The target was phenylalanyl-tRNA synthetase subunit alpha from Flavobacteriaceae.

Target sequence: MRKDIIIPEVENVYIVAIKEWNEDFGENSWYAYILNNSSEKLEMAMVVSHASGIINNEERKTGNFRHMFNEVLPETAVKVELLENNVLQLNNYFMLTYFQNGKLYEKNFTFEANSIIDDNTTELQSINRIGVIGK

Starting minibinder sequence: SYIDRFYKKLEHYARRNYPDFSDEWEIVIEREDSPDGKMATLTGIIYDKNGEEVFREDFHAPVSLANQ

In silico complex, binder last:
């Protein structure tokens, strides 16, 4: 079969941005998730994130945020953090580390400034969600 | 073991995030089990060569897993 324009999954483990209803704000908000699209669980996962960019000719930077997860089961996703409006305008960088089958992996993902938008979403078939895949 | 993997993870983090990380630094793992005995909190702490604490984070795991 021909591939459609939308490629729902490319490889095994990603950081993705997923939009969902935020009860506290009464609106949809973007959240970063770990997506485990592999056949083996991830263990001792850690995400280190930060954002930076230039707004009105001024450099903006956040500090580093760290999130730990005991395990991420195959074909699941776990919520990492809310992506507030102030970081959506920046480049967002995620370093994901985890063990899988006893081996330590590191994967790095970037979302360019203003790229976390509906038009950039794709189907995340393993979890039946839609989202923006980090590069 | 589970503790050895946690140590290895902290060492990897240190090499990636602290340019002057070396064998003179110290990584310490502390464990505290919950009162009901079902969960363990593993606290990873990194001290630089001067003994200054530069990293502290917790991992939570079931005691059965932490005992491996």
């Amino acid at each position: 079969m021909r591939k459609d324009i939308i490629i729902p999954e490319v490889e095994n483990v990603y950081i993705v941005a997923i939009k969902e209803w935020n009860e506290d704000f009464g609106e949809n908000s973007w959240y970063a998730y770990i997506l485990n699209n592999s056949s083996e669980k991830l263990e001792m996962a850690m995400v280190v994130s930060h954002a930076s960019g230039i707004i009105n000719n001024e450099e903006r930077k956040t500090g580093n945020f760290r999130h730990m997860f005991n395990e991420v089961l195959p074909e699941t996703a776990v919520k990492v953090e809310l992506l507030e409006n102030n970081v959506l305008q920046l480049n967002n960088y995620f370093m994901l580390t985890y063990f899988q089958n006893g081996k330590l992996y590191e994967k790095n993902f970037t979302f360019e400034a203003n790229s976390i938008i509906d038009d950039n979403t794709t189907e995340l078939q393993s979890i039946n969600r839609i989202g923006v895949i980090g590069k | 073991s589970y503790i050895d993997r946690f140590y290895k993870k902290l060492e990897h983090y240190a090499r990636r995030n602290y340019p002057d990380f070396s064998d003179e630094w110290e990584i310490v793992i502390e464990r505290e089990d919950s009162p009901d005995g079902k969960m363990a909190t593993l606290t990873g702490i990194i001290y630089d060569k001067n003994g200054e604490e530069v990293f502290r984070e917790d991992f939570h795991a079931p005691v059965s897993l932490a005992n491996q």

All structures and binding outcomes here were predicted by computer, and none was measured.

## Trial 1: H12E and E57Y

H12, in the binder's first helix, touched target L104 and hydrogen-bonded to target E106. E57, in its third strand, touched target M68 and formed a salt bridge with target R66. Built into the starting design, the initial template, H12E and E57Y greatly loosened predicted binding.

The variant could not be placed reliably on the target. E12 may have repelled target E106, and Y57 could not have kept the salt bridge, but the two effects were not separated. The template stayed as it was.

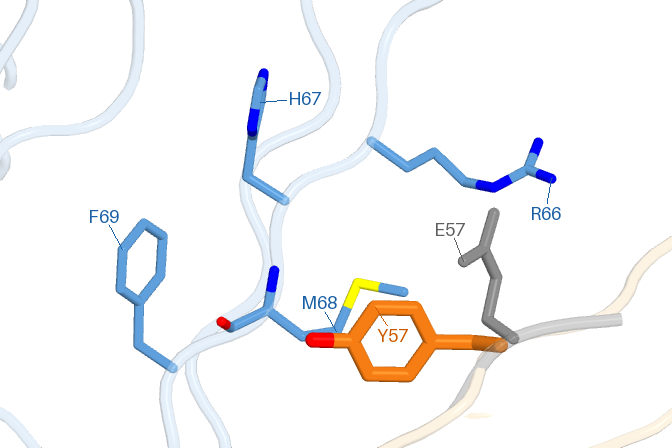
E57Y overlaid on the template's pose, with the old side chain gray, the new one orange, and target R66, H67, M68 and F69 blue. In every panel, a dashed line is a polar contact in that particular model; only those that persist from model to model count as bonds in the text.

## Trial 2: R16E and F59S

Binder R16, in the first helix, formed a salt bridge with target E106, while F59, in the third strand, lay against target M44, M46 and M68. R16E and F59S were evaluated together. Verdict: a predicted loss.

No dependable bound structure emerged, and the pair was dropped. Reversing the charge beside a glutamate and withdrawing a hydrophobic ring from the methionines were both plausible causes.

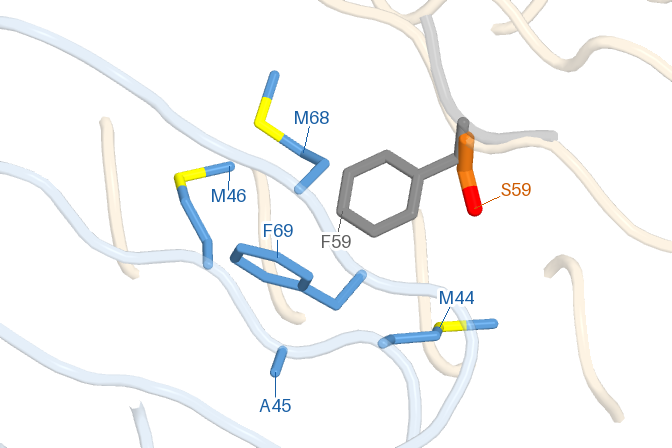
F59S overlaid on the template's pose, near target M44, M46 and M68.

## Trial 3: K9L

Binder K9, in the first helix, touched target M44, A45 and M46, and hydrogen-bonded to target T97 and to the backbone of M44 and T97. The replacement modeled was K9L, and it appeared to enhance binding greatly.

L9 rested against target M44 and M46 without the hydrogen bonds, and binder K8 lost its contact with target F99. Burying a charge among methionines had probably cost more than those bonds repaid, whereas leucine matched the nonpolar surface. This variant became the template.

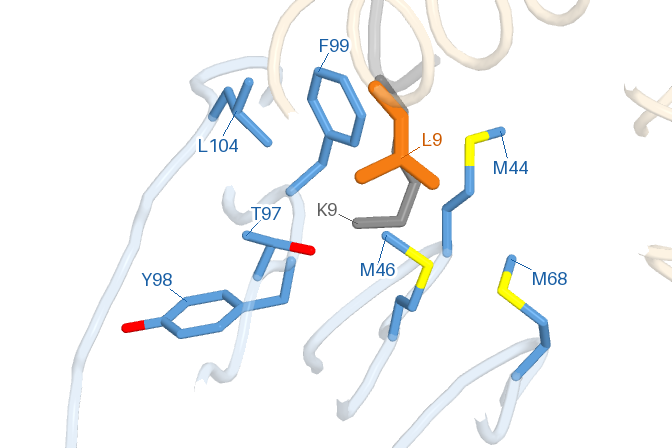
K9L among target M44, M46, M68, T97, F99 and L104.

## Trial 4: K8E

Binder K8, in the first helix, only grazed target F99 and L104. With K8E applied, predicted binding stayed about flat.

E8 made fuller contact with both residues, but a charged side chain likely gained little from these hydrophobic neighbors. The template kept K8.

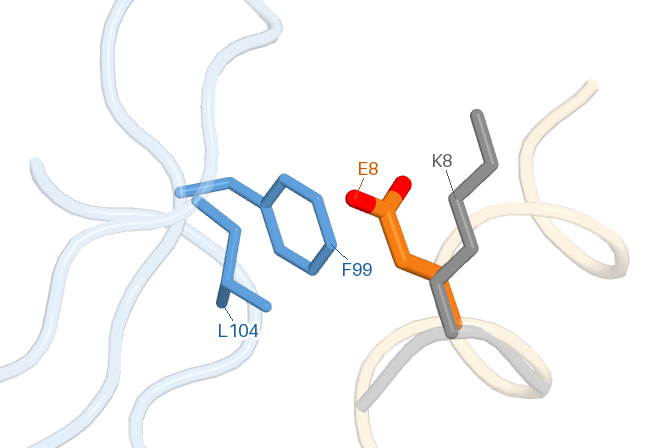
K8E beside target F99 and L104.

## Trial 5: R5K

Binder R5, in the first helix, formed a salt bridge with target E43 and leaned on target M44 and F99. Introduced into the template, R5K roughly preserved predicted binding.

K5 kept all of these contacts, though binder Y2 lost its hydrogen bond to target N70. Lysine's similar charge and long aliphatic stem seemed to make it an adequate substitute. R5 was retained.

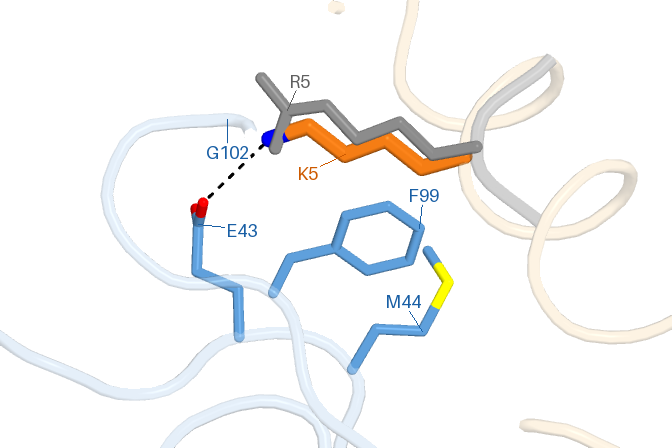
R5K near target E43, M44 and F99.

## Trial 6: F6V and R16Y

In the binder's first helix, F6 touched target M44, while R16 touched target M95 and paired with target E106. F6V and R16Y were assessed together. Verdict: a large predicted loss.

The modeled complex was too uncertain to yield contacts. Valine may have left a gap over target M44, and tyrosine could not supply the salt bridge. Neither replacement was tested alone, and neither was kept.

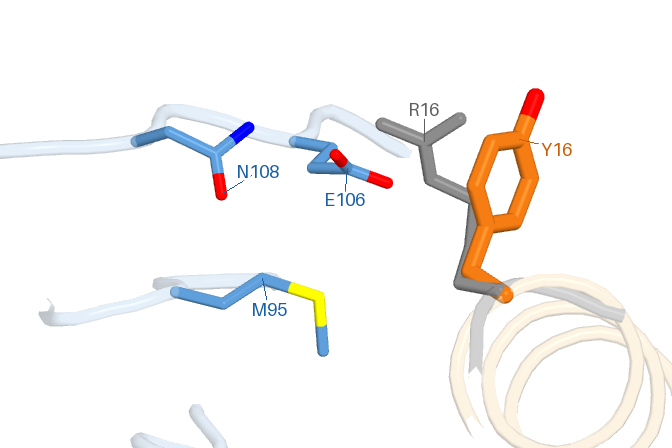
R16Y with target M95, E106 and N108.

## Trial 7: N17H

Binder N17, in the first helix, scarcely reached target N64 and M95. The model here carried N17H, which appeared to leave binding essentially unaffected.

H17 settled against target M95, a contact perhaps too peripheral to matter. The template was unchanged.

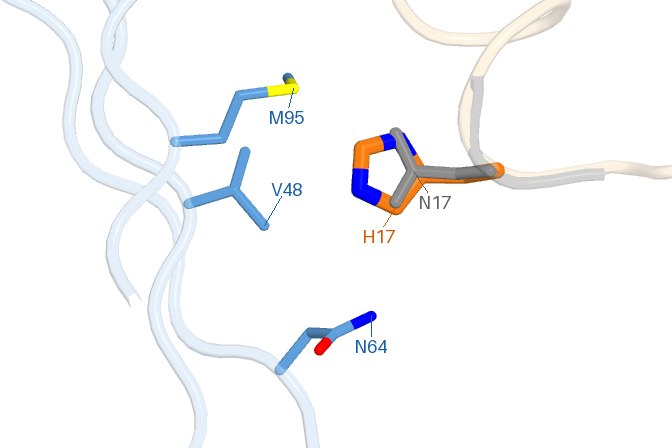
N17H near target V48, N64 and M95.

## Trial 8: E57L and F59L

In the template's third strand, E57 formed a salt bridge with target R66, and F59 touched target M44, M68, F69 and N70. When E57L and F59L were applied, predicted binding went up.

L57 gave up the salt bridge but contacted target M46, R66 and M68, while L59 kept target M44 and M68. Binder K8 and L9 gained contact with target F99, and binder F55 with target V48. Binder H12 lost its packing against target E106, and binder Y13 lost its contact and hydrogen bond with target R66.

Better hydrophobic coverage of the methionines probably outweighed those losses, though neither leucine could be credited alone. Both entered the template.

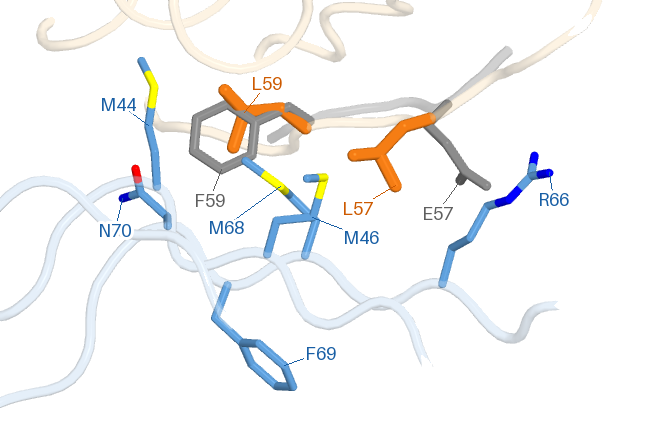
E57L and F59L facing target M44, M46, R66 and M68.

## Trial 9: R16E and L65Y

Binder R16 still touched target M95 and paired with target E106. L65, in the binder's second helix, just brushed target N70. Engineered into the template, R16E and L65Y loosened predicted binding.

E16 put a negative charge close to target E106, and binder R56 lost a backbone hydrogen bond to target R66. Y65 lay against target N70 and hydrogen-bonded to target E71. Trading attraction for repulsion likely cost more than the tyrosine could offer. The pair was set aside.

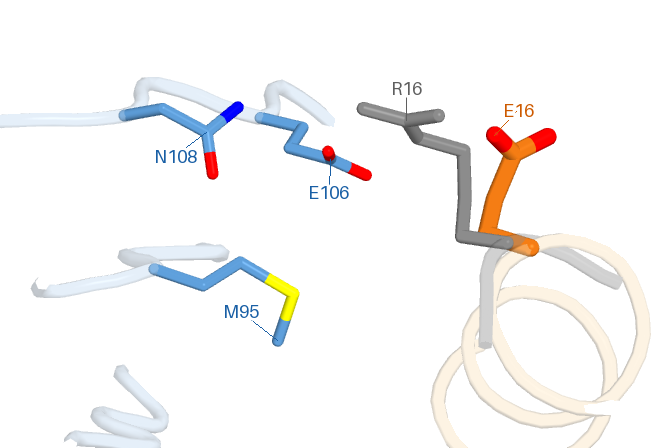
R16E beside target M95, E106 and N108.

## Trial 10: L57V

Binder L57 sat against target M46, R66 and M68. L57V was evaluated alone. Verdict: a predicted gain.

V57 kept the same partners. Binder L9 now also reached target M68 and L104, and binder F55 reached target M46. Valine is smaller and favors strands, so it may have let the surrounding side chains seat more closely. It was carried into the template.

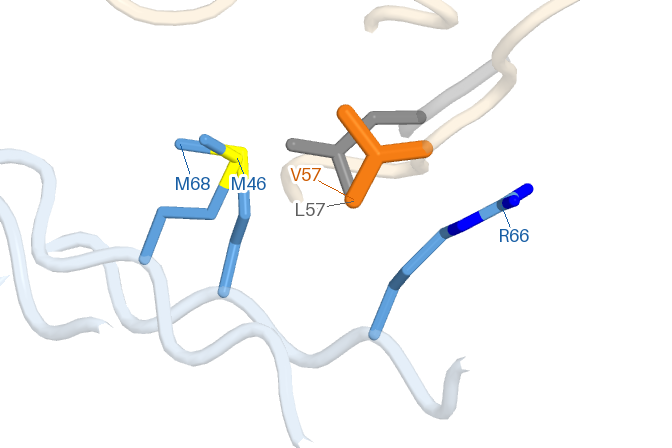
L57V facing target M46, R66 and M68.

## Trial 11: Y2E and L59D

Binder Y2, at the start of the first helix, touched target M44, and binder L59 touched target M44, M68 and N70. Y2E and L59D were modeled together and appeared to impair binding.

E2 still met target M44, but D59 kept only target M68, and binder L9 lost target M68 and L104. A short, charged side chain at position 59 probably suited the methionines poorly, although E2 may have contributed. Neither replacement was adopted.

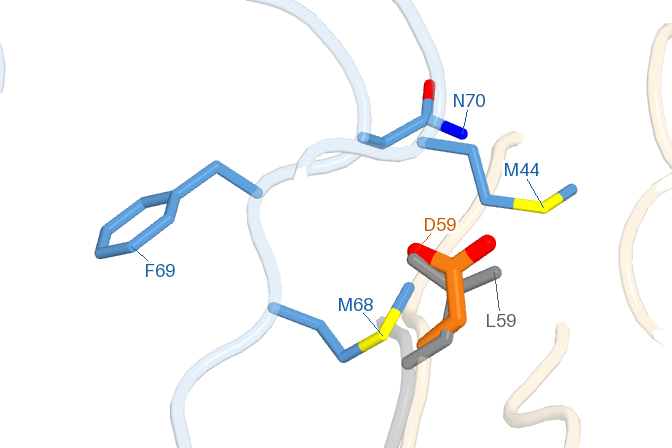
L59D near target M44, M68, F69 and N70.

## Trial 12: R16K

Binder R16 lay along target M95 and E106, forming a salt bridge with the latter. With R16K in place, computed binding held roughly level.

K16 kept the salt bridge without the packing, which suggested that positive charge mattered more here than arginine's shape. The template kept R16.

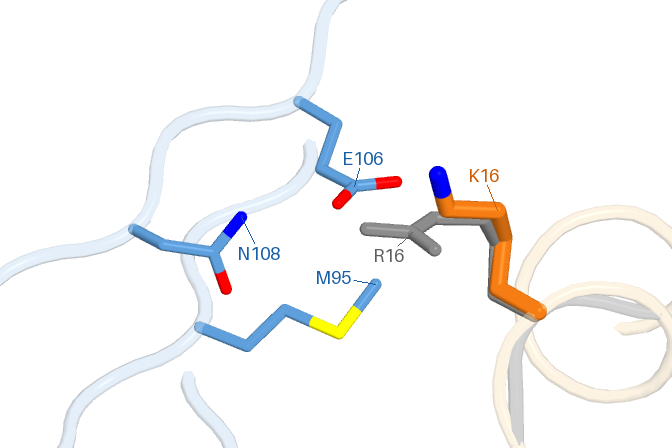
R16K alongside target M95, E106 and N108.

## Trial 13: V57Q and L65Y

Binder V57 contacted target M46, R66 and M68, while binder L65 hardly met target N70. Built into the template, V57Q and L65Y weakened predicted binding.

Q57 kept target R66 and M68 but lost M46. Binder F55 lost target M46 and V48, and binder L9 lost target L104. Y65 touched target N70 and again hydrogen-bonded to target E71. Polar glutamine likely disturbed the hydrophobic cluster, but L65Y was never tested alone and could have shared the blame. Both were dropped.

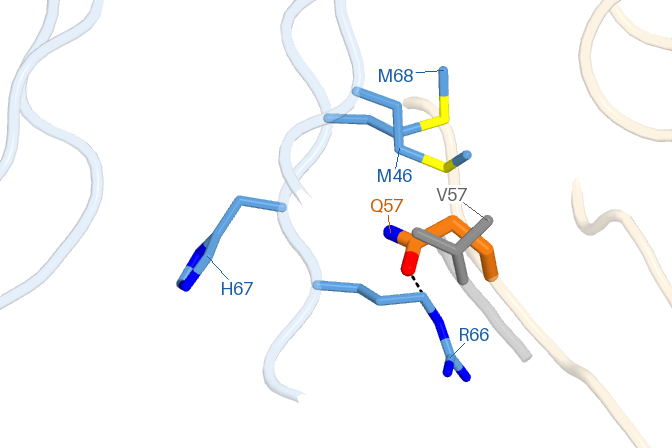
V57Q facing target M46, R66, H67 and M68.

## Trial 14: A61L

Binder A61, in the third strand, made only glancing contact with target N70. A61L was assessed. Verdict: predicted to be neutral.

L61 reached target N70 more fully, while binder L9 lost target M68. Leucine probably had little to gain from a polar loop residue. A61 remained in the template.

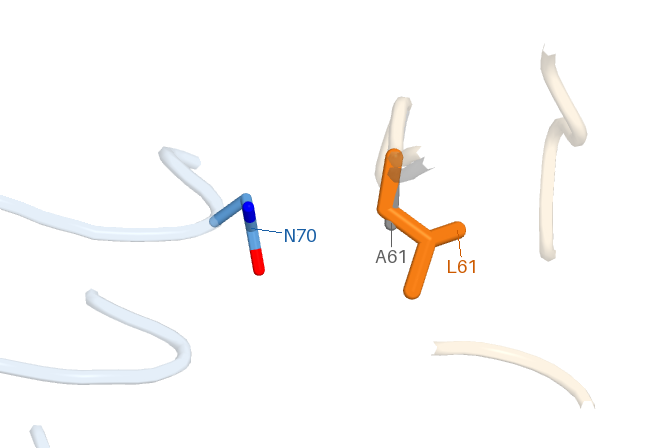
A61L beside target N70.

## Trial 15: R5L

Binder R5 paired with target E43 and rested on target M44 and F99. The modeled replacement, R5L, appeared to leave binding about the same.

L5 kept the nonpolar contacts and gave up the salt bridge. Taken with R5K, this suggested that the charge was dispensable as long as an aliphatic chain covered target M44 and F99. The template did not change.

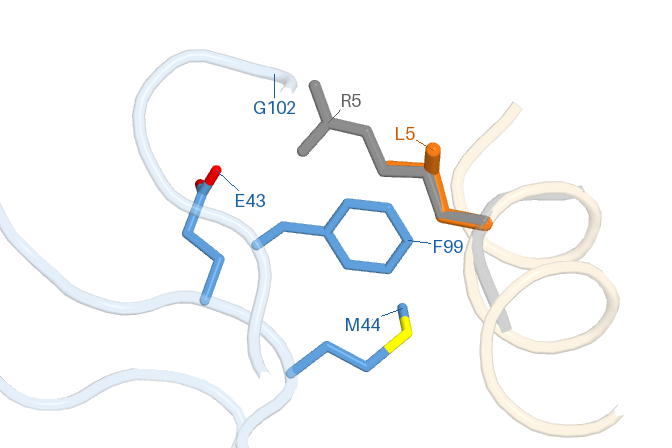
R5L near target E43, M44 and F99.

## Trial 16: Y2F

Binder Y2 leaned on target M44. When Y2F was applied, expected binding stayed essentially flat.

F2 held that contact, though binder L9 lost target L104. The tyrosine hydroxyl apparently added little. Y2 was retained.

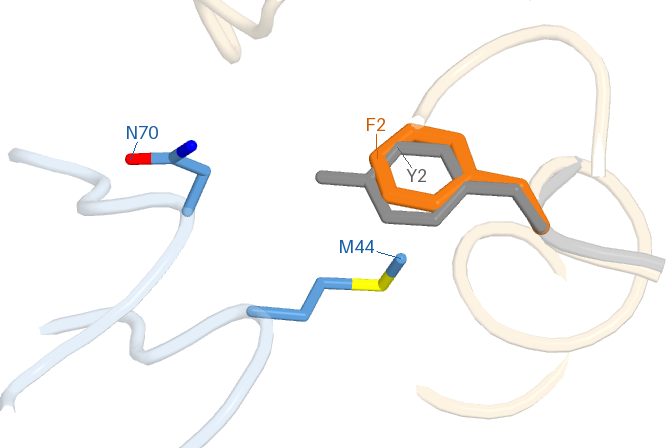
Y2F beside target M44 and N70.

## The final design and what the target favored

The best design was the template from trial 10, which carried K9L, E57V and F59L relative to the start. It was predicted to bind far better than the starting design, and its interface was modeled with confidence.

Final sequence: SYIDRFYKLLEHYARRNYPDFSDEWEIVIEREDSPDGKMATLTGIIYDKNGEEVFRVDLHAPVSLANQ

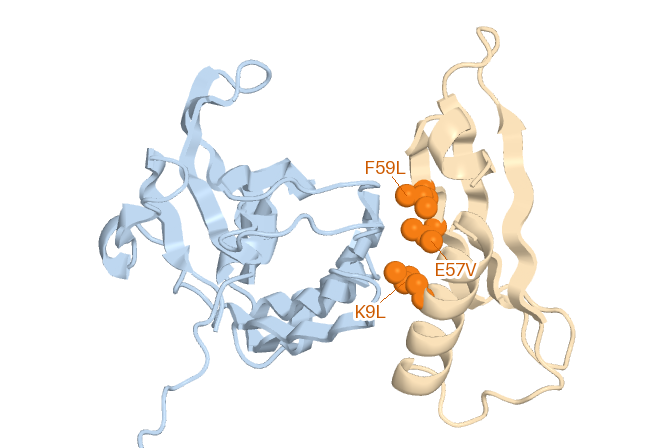
The final complex, with the target pale blue, the binder pale orange, and the side chains changed by K9L, E57V and F59L as orange spheres.

The predictions favored hydrophobic cover over target M44, M46 and M68, supplied by the binder's first helix and third strand. Leucine at binder position 9 gave the largest predicted gain, compact valine did best of the residues tried at 57, and leucine at 59 came in with a favorable pair. Binder F6, Y13 and F55 added aromatic contacts around this patch, and R56 made a backbone hydrogen bond to target R66, though none was probed alone.

Beside the patch, the predictions favored arginine or lysine at binder position 16, opposite target E106, which also hydrogen-bonded to binder H12. Binder positions 2, 5, 8, 17 and 61 tolerated the single replacements tried, and added contacts at the edge brought no clear benefit.

The choices to avoid were lysine at binder position 9 and, on the weaker evidence of paired replacements, acidic residues at 12 or 16, tyrosine at 16, a smaller side chain at 6, polar or bulky residues at 57, and small polar or acidic ones at 59.